The target is a YCII-related domain-containing protein from Mycobacteriaceae.

Target sequence: MTATDARKELAETGHPGGPIYFACFTRRGNTSLADIERAFPPHKQWIADQEAAGRIVVAGPFLADDLTWDGDGLIVFRLDSAADARRLADQDPMHVQGLRTFEIVPWQLNEGFFRVGLTFSNGAFKFA

Starting nanobody, numbered sequentially along the chain: QVQLQESGGGLVQAGDSLRLSCAASGRTDNIDSMGWFRQAPGKEREFVAASLWVNLVDDSVKGRFTISRNNAKNTVYLQMNSLKPEDTAVYYCVAKVDTSDDDSDDYEYEDYWGQGTQVTVSS

The two are predicted to dock like this:
């Protein structure tokens, strides 16, 4: 079942909810942080490409309690199915090289907000 | 175009602390990250820690070493606590500089290395 079909069914019951995304939980496991650091530039390039194409809603690292990064992260995909999300996640250089493993979990965004500031004189965009 | 000046190495006893500093000068406005590698005699150079948009500390020194960065001074610090003889090495500062072309969609980076500072931990 696609995200579009699921939301259509929910709308027919009078309970549509927000958009359905596919959360990619990606974990380093036993791979060295040196290998993660070395692979980060091509991973950053791949992330930027997917974001520009509109396939990533948000992404970021999970941090330890001391706010250091242990190589784990979350990538939330805007795609129609878990199968599409797994196919895209397989292309991440971190996953291609076996440096991280991942799990795809459908996720529905029902609550939250963003505030956006636009400046009159230069047209700059920022989250407020 | 980037010069790195390391300081803070020396001879200490096991259990002691030491703080390394690395100041970058020159064309520093494109520095993406700064970090530390180390090389013990007869071993390959190994990653210790890096400060980019977030801090990374290698598993082998996590809990004992911390990295911090002062962007206004273009300086990175490595605080080394509970030092062990196994930490004996030459410690190298590295800066990763963004050399990407304005017309390119691809990221390009160049690494600049310090000359290294010796840390020796006796038992």
């Amino acid at each position: 079942m696609t995200a579009t079909d699921a939301r259509k069914e929910l709308a027919e019951t009078g309970h549509p909810g927000g958009p359905i995304y596919f959360a990619c939980f990606t974990r380093r496991g036993n791979t060295s942080l040196a290998d993660i650091e070395r692979a980060f530039p091509p991973h950053k390039q791949w992330i930027a490409d997917q974001e520009a194409a509109g396939r990533i809603v948000v992404a970021g690292p999970f941090l330890a309690d001391d706010l250091t990064w242990d190589g784990d992260g979350l990538i939330v995909f805007r795609l129609d199915s878990a199968a599409d999300a797994r196919r895209l996640a397989d292309q991440d250089p971190m996953h291609v090289q076996g440096l991280r493993t991942f799990e795809i979990v459908p996720w529905q965004l029902n609550e939250g907000f963003f505030r956006v500031g636009l400046t009159f004189s230069n047209g700059a965009f920022k989250f407020a | 175009q980037v010069q790195l000046q390391e300081s803070g190495g020396g001879l200490v006893q096991a259990g002691d602390s030491l703080r390394l500093s690395c100041a970058a000068s020159g064309r520093t406005d494109n520095i993406d990250s700064m970090g530390w590698f180390r090389q013990a005699p007869g071993k390959e150079r190994e990653f210790v820690a890096a400060s980019l948009w977030v801090n990374l500390v290698d598993d082998s020194v996590k809990g004992r070493f911390t990295i911090s960065r002062n962007n206004a001074k273009n300086t990175v610090y490595l605080q080394m606590n509970s030092l062990k003889p196994e930490d004996t090495a030459v410690y190298y500062c590295v800066a990763k500089v963004d050399t990407s072309d304005d017309d390119s969609d691809d990221y390009e980076y160049e690494d600049y290395w310090g000359q290294g500072t010796q840390v020796t931990v006796s038992s």

All structures here, and the effects of all substitutions, are computed rather than measured.

The first mutant is L52->Y, in the nanobody's CDR2, and computed binding goes up. The leucine has no stable contact with the target, whereas the tyrosine lies against the target's helical residues E37 and F40 and hydrogen bonds to E37. A ring tipped with a hydroxyl seems to suit this mixed aromatic and acidic surface, although the binder's W53 and Y107 lose contact with target W69 and K44, respectively. This mutant becomes the current lead.

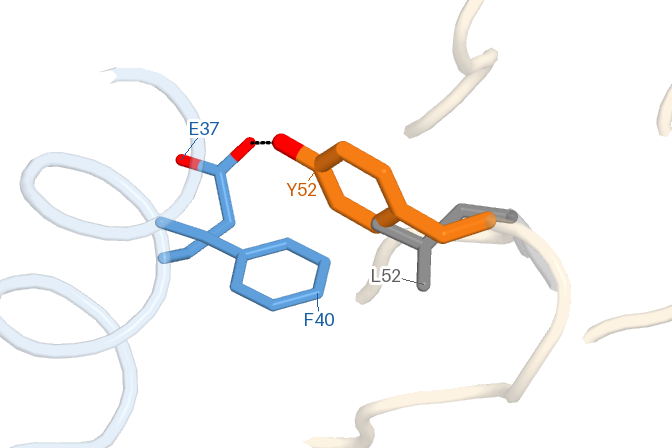
L52->Y with target E37 and F40, showing the old side chain in gray, the new one in orange and target residues in blue. Only one of the repeated predictions is pictured each time, with dashes for its possible hydrogen bonds; only those that persist from model to model count as bonds in the text.

With Y52->N + Y107->H, the modelled interaction gets weaker. The short asparagine only grazes target F40 and gives up the hydrogen bond to E37. In CDR3, the histidine stays against target Q45 and adds a hydrogen bond to it, so position 52 is the likelier cause.

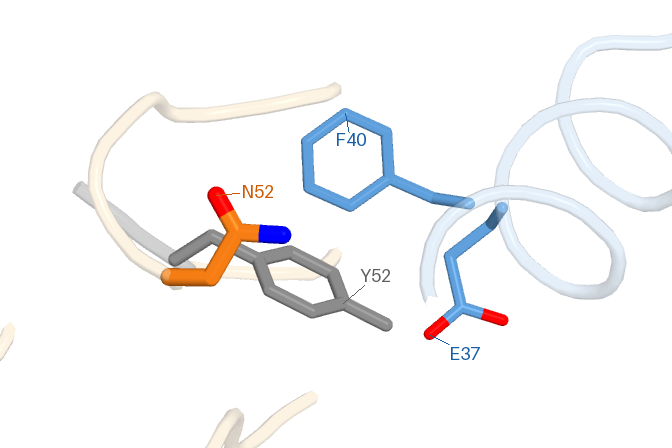
Y52->N with target E37 and F40.

K96->F, in CDR3, is expected to be a much weaker binder. The lysine only brushes target E37 and P41, yet with phenylalanine no reliable complex emerges. There are no new contacts to interpret, but losing a positive charge near the acidic E37 may matter.

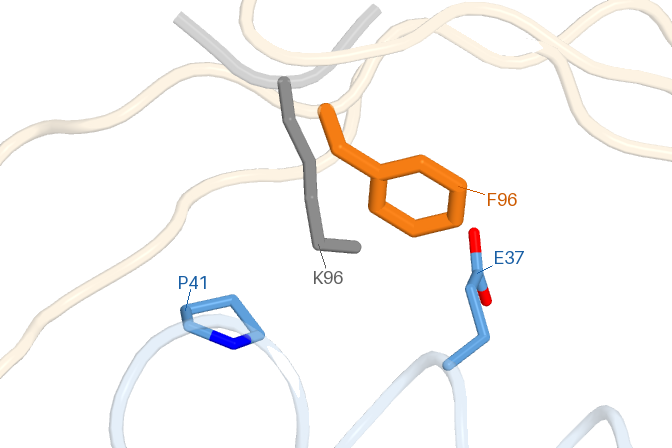
K96->F with target E37 and P41.

Y107->R leaves computed binding essentially unchanged. Arginine rests against target Q45 as tyrosine does, suggesting that this contact does not require an aromatic ring. The current lead keeps Y107.

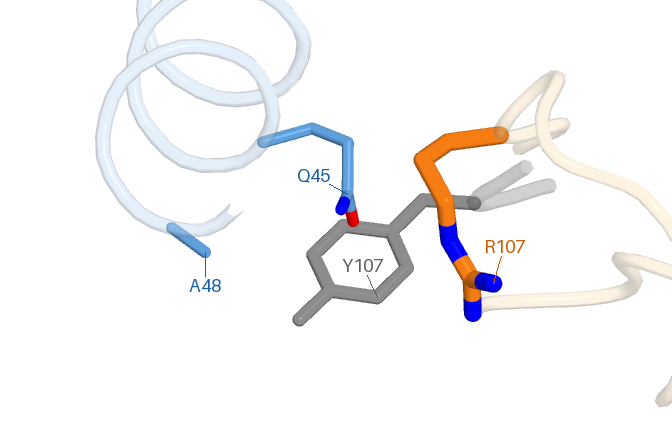
Y107->R with target Q45 and A48.

The predicted effect of L56->I + E108->I is positive. In CDR2, isoleucine keeps the leucine's contacts with target E37 and W69 and also reaches L33, so its branching may fit this largely hydrophobic patch better. Position 108, in CDR3, has no lasting target contact before or after, though an indirect contribution cannot be excluded. Both substitutions enter the current lead.

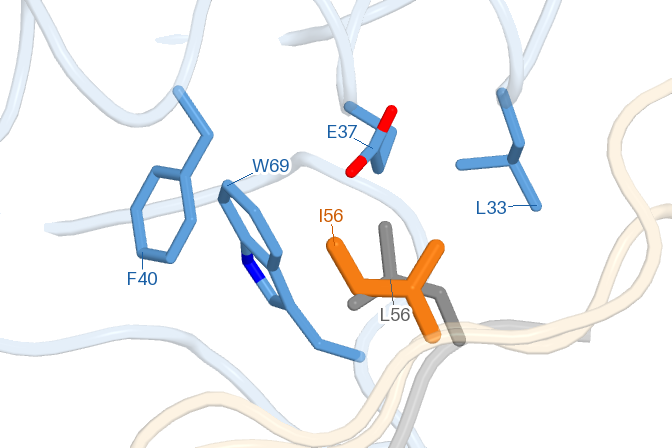
L56->I with target L33, E37, F40 and W69.

For Y52->W, computed binding goes down. In the current lead, the tyrosine touches target E37, F40 and P41. Tryptophan retains F40 and P41 but loses E37, hydrogen bond included, so a larger ring apparently does not make up for that polar contact.

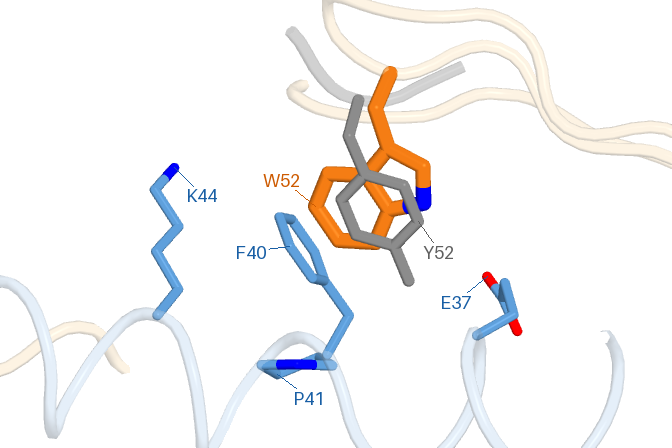
Y52->W with target E37, F40, P41 and K44.

W53->E + K96->R is expected to be a stronger binder. In CDR2, glutamate gives up the tryptophan's contact with target P61 but stays against F40 and K44, now forming a salt bridge with K44. At position 96, arginine turns the lysine's glancing contact with target E37 into a salt bridge. Each new side chain meets an opposite charge on the same target helix, and either or both could explain the gain. This mutant is now the current lead.

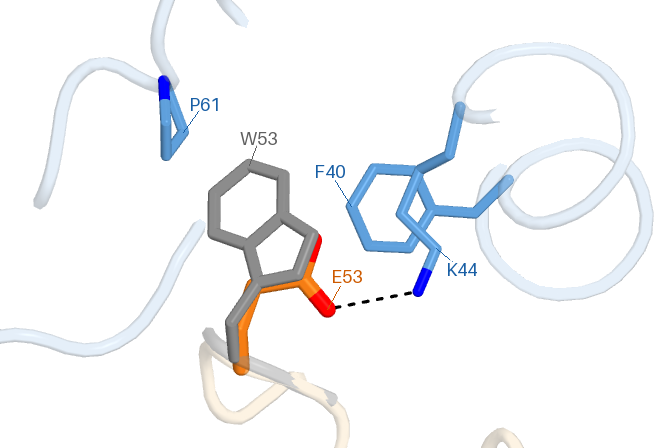
W53->E with target F40, K44 and P61.

The modelled interaction gets much weaker with D58->N + R96->V. Valine cannot form the salt bridge to target E37 and only skims E37 and P41. Position 58, in CDR2, is marginal throughout: aspartate grazes target L33 and A34, and asparagine just L33. The lost bridge is the more plausible cause, in keeping with K96->F, though the two substitutions are not tested separately.

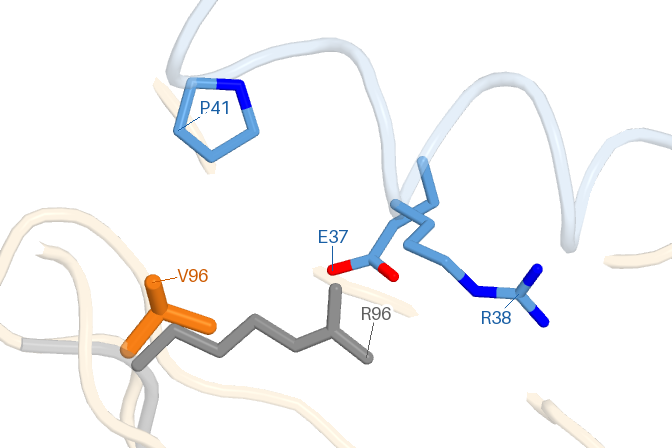
R96->V with target E37, R38 and P41.

Y52->F has a negative predicted effect. Without its hydroxyl, the ring loses the hydrogen bond to target E37 and lies against F40 and W69, leaving E37 and P41. Elsewhere, the binder's Y107 gains a backbone hydrogen bond with target Q45, while its K62 comes near the like-charged target R28. As only the hydroxyl is removed, this is good evidence that the group helps hold the ring in place.

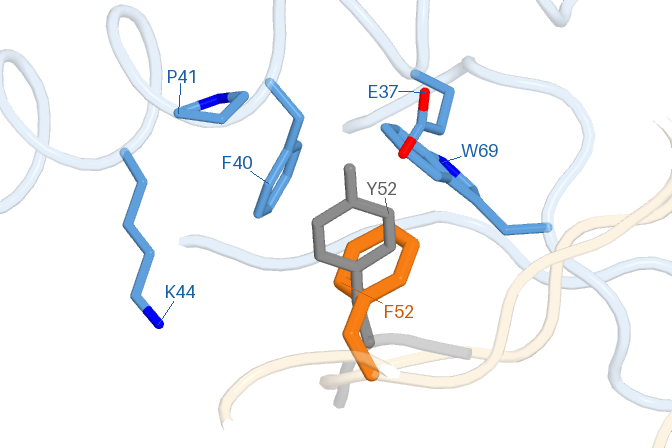
Y52->F with target E37, F40, P41, K44 and W69.

Computed binding goes down sharply for N55->R + D59->P, both in CDR2. Arginine preserves the backbone-to-backbone hydrogen bond with target W69, while proline trades the aspartate's salt bridge to target R28 for contact with L33. The binder's F47 loses target L33 and E37, and its A50 loses E37, although its R96 and Y107 gain contacts with the E37 backbone and K44, respectively. Proline's rigidity may distort the loop, but the arginine could also be responsible.

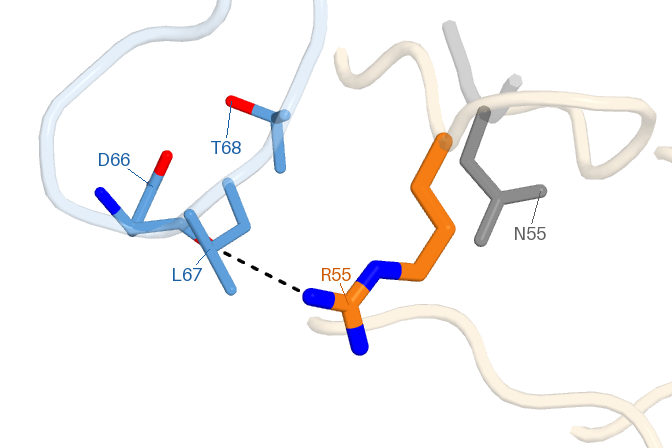
N55->R with target D66, L67 and T68.

Y52->F + E53->W is expected to be a far weaker binder. The phenylalanine now touches only target W69, and the tryptophan sits against F40 and P61 with no salt bridge to K44. The binder's A50 also loses target E37, and new contacts from its D105 and Y107 around target K44 and Q45 do not compensate. The drop exceeds that for Y52->F alone, which suggests that E53 contributes in its own right.

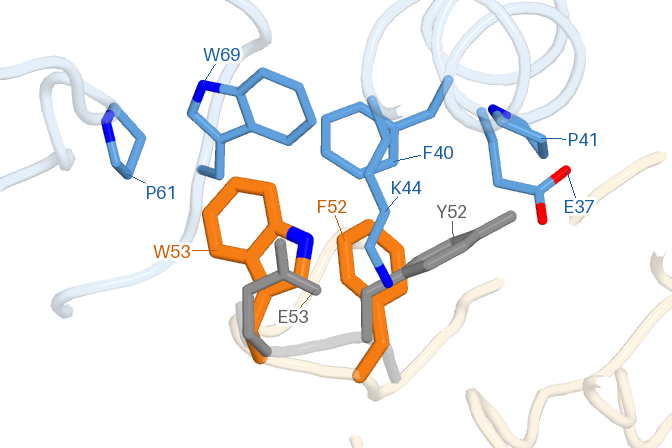
Y52->F + E53->W with target E37, F40, P41, K44, P61 and W69.

With D59->Q, the predicted effect is about neutral. The salt bridge to target R28 disappears, and glutamine settles against L33 instead. That bridge therefore seems replaceable, and its loss alone is unlikely to explain the result for N55->R + D59->P. The current lead retains D59.

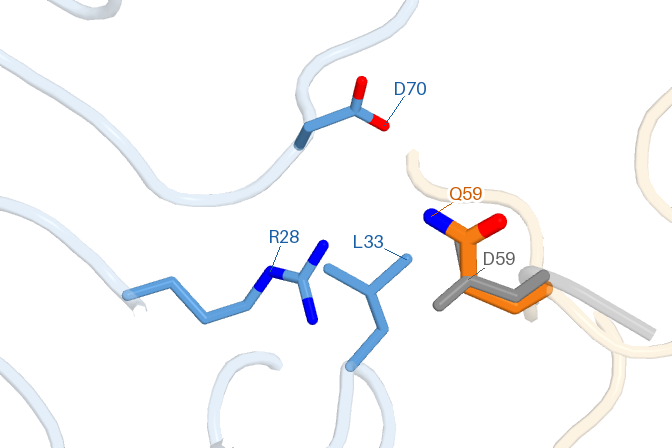
D59->Q with target R28, L33 and D70.

The predicted effect of S33->L + D59->M is strongly negative. The binder's S33, in CDR1, has no persistent target contact, while its D59 pairs with target R28. The mutant gives no trustworthy binding arrangement, so contacts cannot explain the result. Since glutamine is tolerated at 59, the added bulk at 33 is a suspect, but methionine is not ruled out.

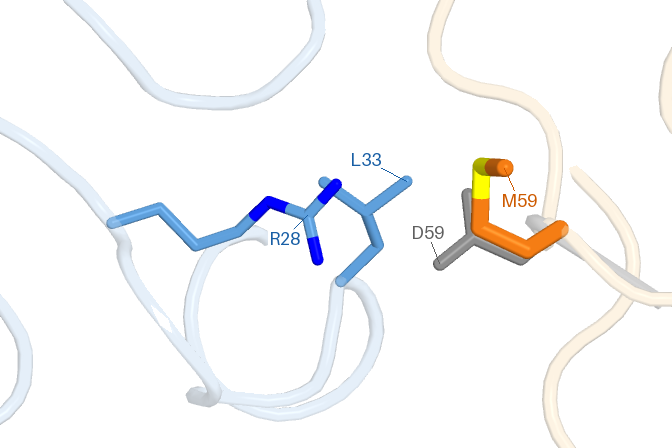
D59->M with target R28 and L33, the mutant laid onto the earlier design's pose.

I56->V makes the modelled interaction much weaker. Valine, shorter by one carbon, still touches target L33 and W69 but no longer reaches E37. The binder's Y52 also shifts, losing target P41 and gaining W69. The isoleucine probably both fills this space and supports the placement of the nearby tyrosine.

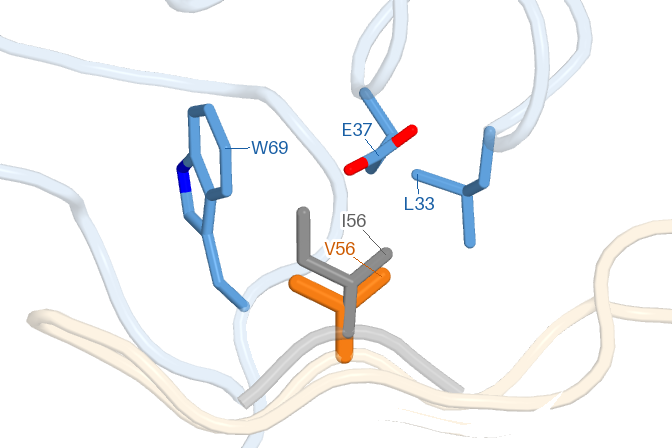
I56->V with target L33, E37 and W69.

For D32->Y + V54->W, computed binding goes down. In CDR1, tyrosine replaces the aspartate's salt bridge to target K44 with nonpolar contact to F40 and K44. In CDR2, tryptophan keeps the valine's contacts with target F40 and W69 and adds P61. Meanwhile, the binder's A50, Y52 and E53 lose target E37, P41 and F40, respectively. The big rings may displace their neighbours, and the lost charge pair may add to the cost.

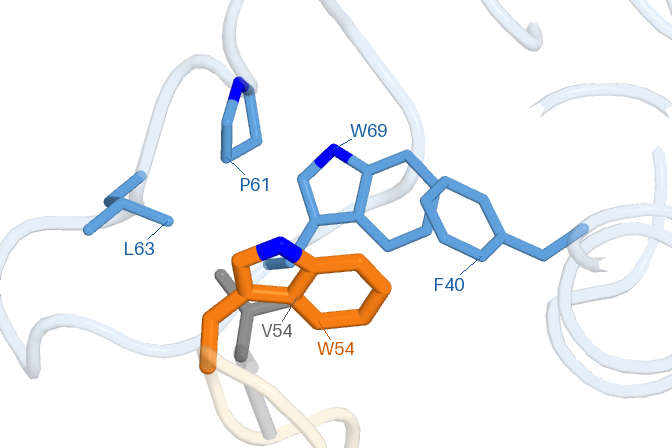
V54->W with target F40, P61, L63 and W69.

I56->L + Y107->L is expected to be a weaker binder. Leucine at 56 retains target E37 and W69 but loses L33. In the current lead, Y107 touches target P42 and Q45 and hydrogen bonds to D49, whereas leucine there keeps only Q45. Either loss could account for the decline.

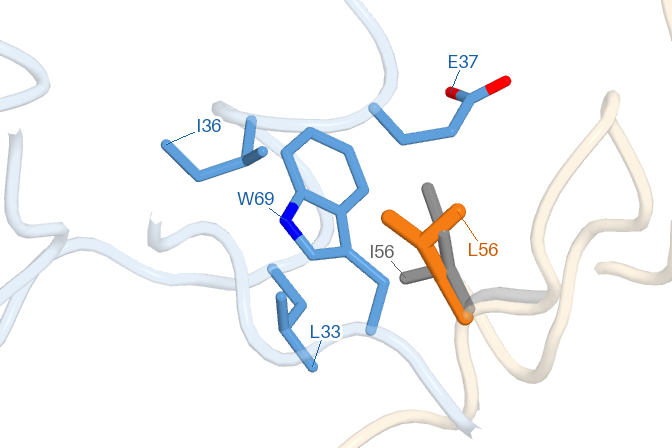
I56->L with target L33, I36, E37 and W69.

The best design overall carries L52->Y + W53->E + L56->I + K96->R + E108->I. It is predicted to bind far more strongly than the starting nanobody, with a confidently modelled interface.

Final sequence: QVQLQESGGGLVQAGDSLRLSCAASGRTDNIDSMGWFRQAPGKEREFVAASYEVNIVDDSVKGRFTISRNNAKNTVYLQMNSLKPEDTAVYYCVARVDTSDDDSDDYIYEDYWGQGTQVTVSS

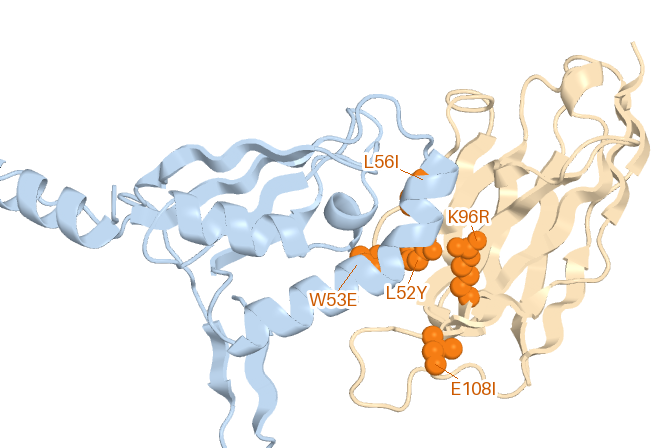
The whole final complex, with the target in pale blue, the binder in pale orange and side chains that differ from the start as orange spheres.

The predictions favor a binder that covers the target's helical face from L33 to D49 and the nearby loop residue W69, pairing close nonpolar fit with complementary charges. Target E37 is central: it takes a hydrogen bond from a tyrosine at binder position 52, whose ring also covers target F40 and P41, and a salt bridge from an arginine at 96. Target K44 is best met by acidic side chains, the binder's D32 and E53. Isoleucine is favored at binder position 56, spanning target L33, E37 and W69.

Around this core, the binder's V54 touches target F40 and W69, its N55 backbone bonds to W69, and its framework F47 covers target L33, A34 and E37. Its Y107 and Y109 extend the interface along the helix, and its D59 and K62 pair with target R28 and D70. Positions 59 and 107 show some latitude, each accepting a long polar alternative in the design where it is tried.

The predictions argue against replacing the binder's Y52 even with another aromatic residue, putting a hydrophobic residue at 96, shortening I56, or returning to tryptophan at 53. On the less certain evidence of paired substitutions, they also disfavor added bulk at binder positions 32, 33 and 54, and arginine at 55 together with proline at 59.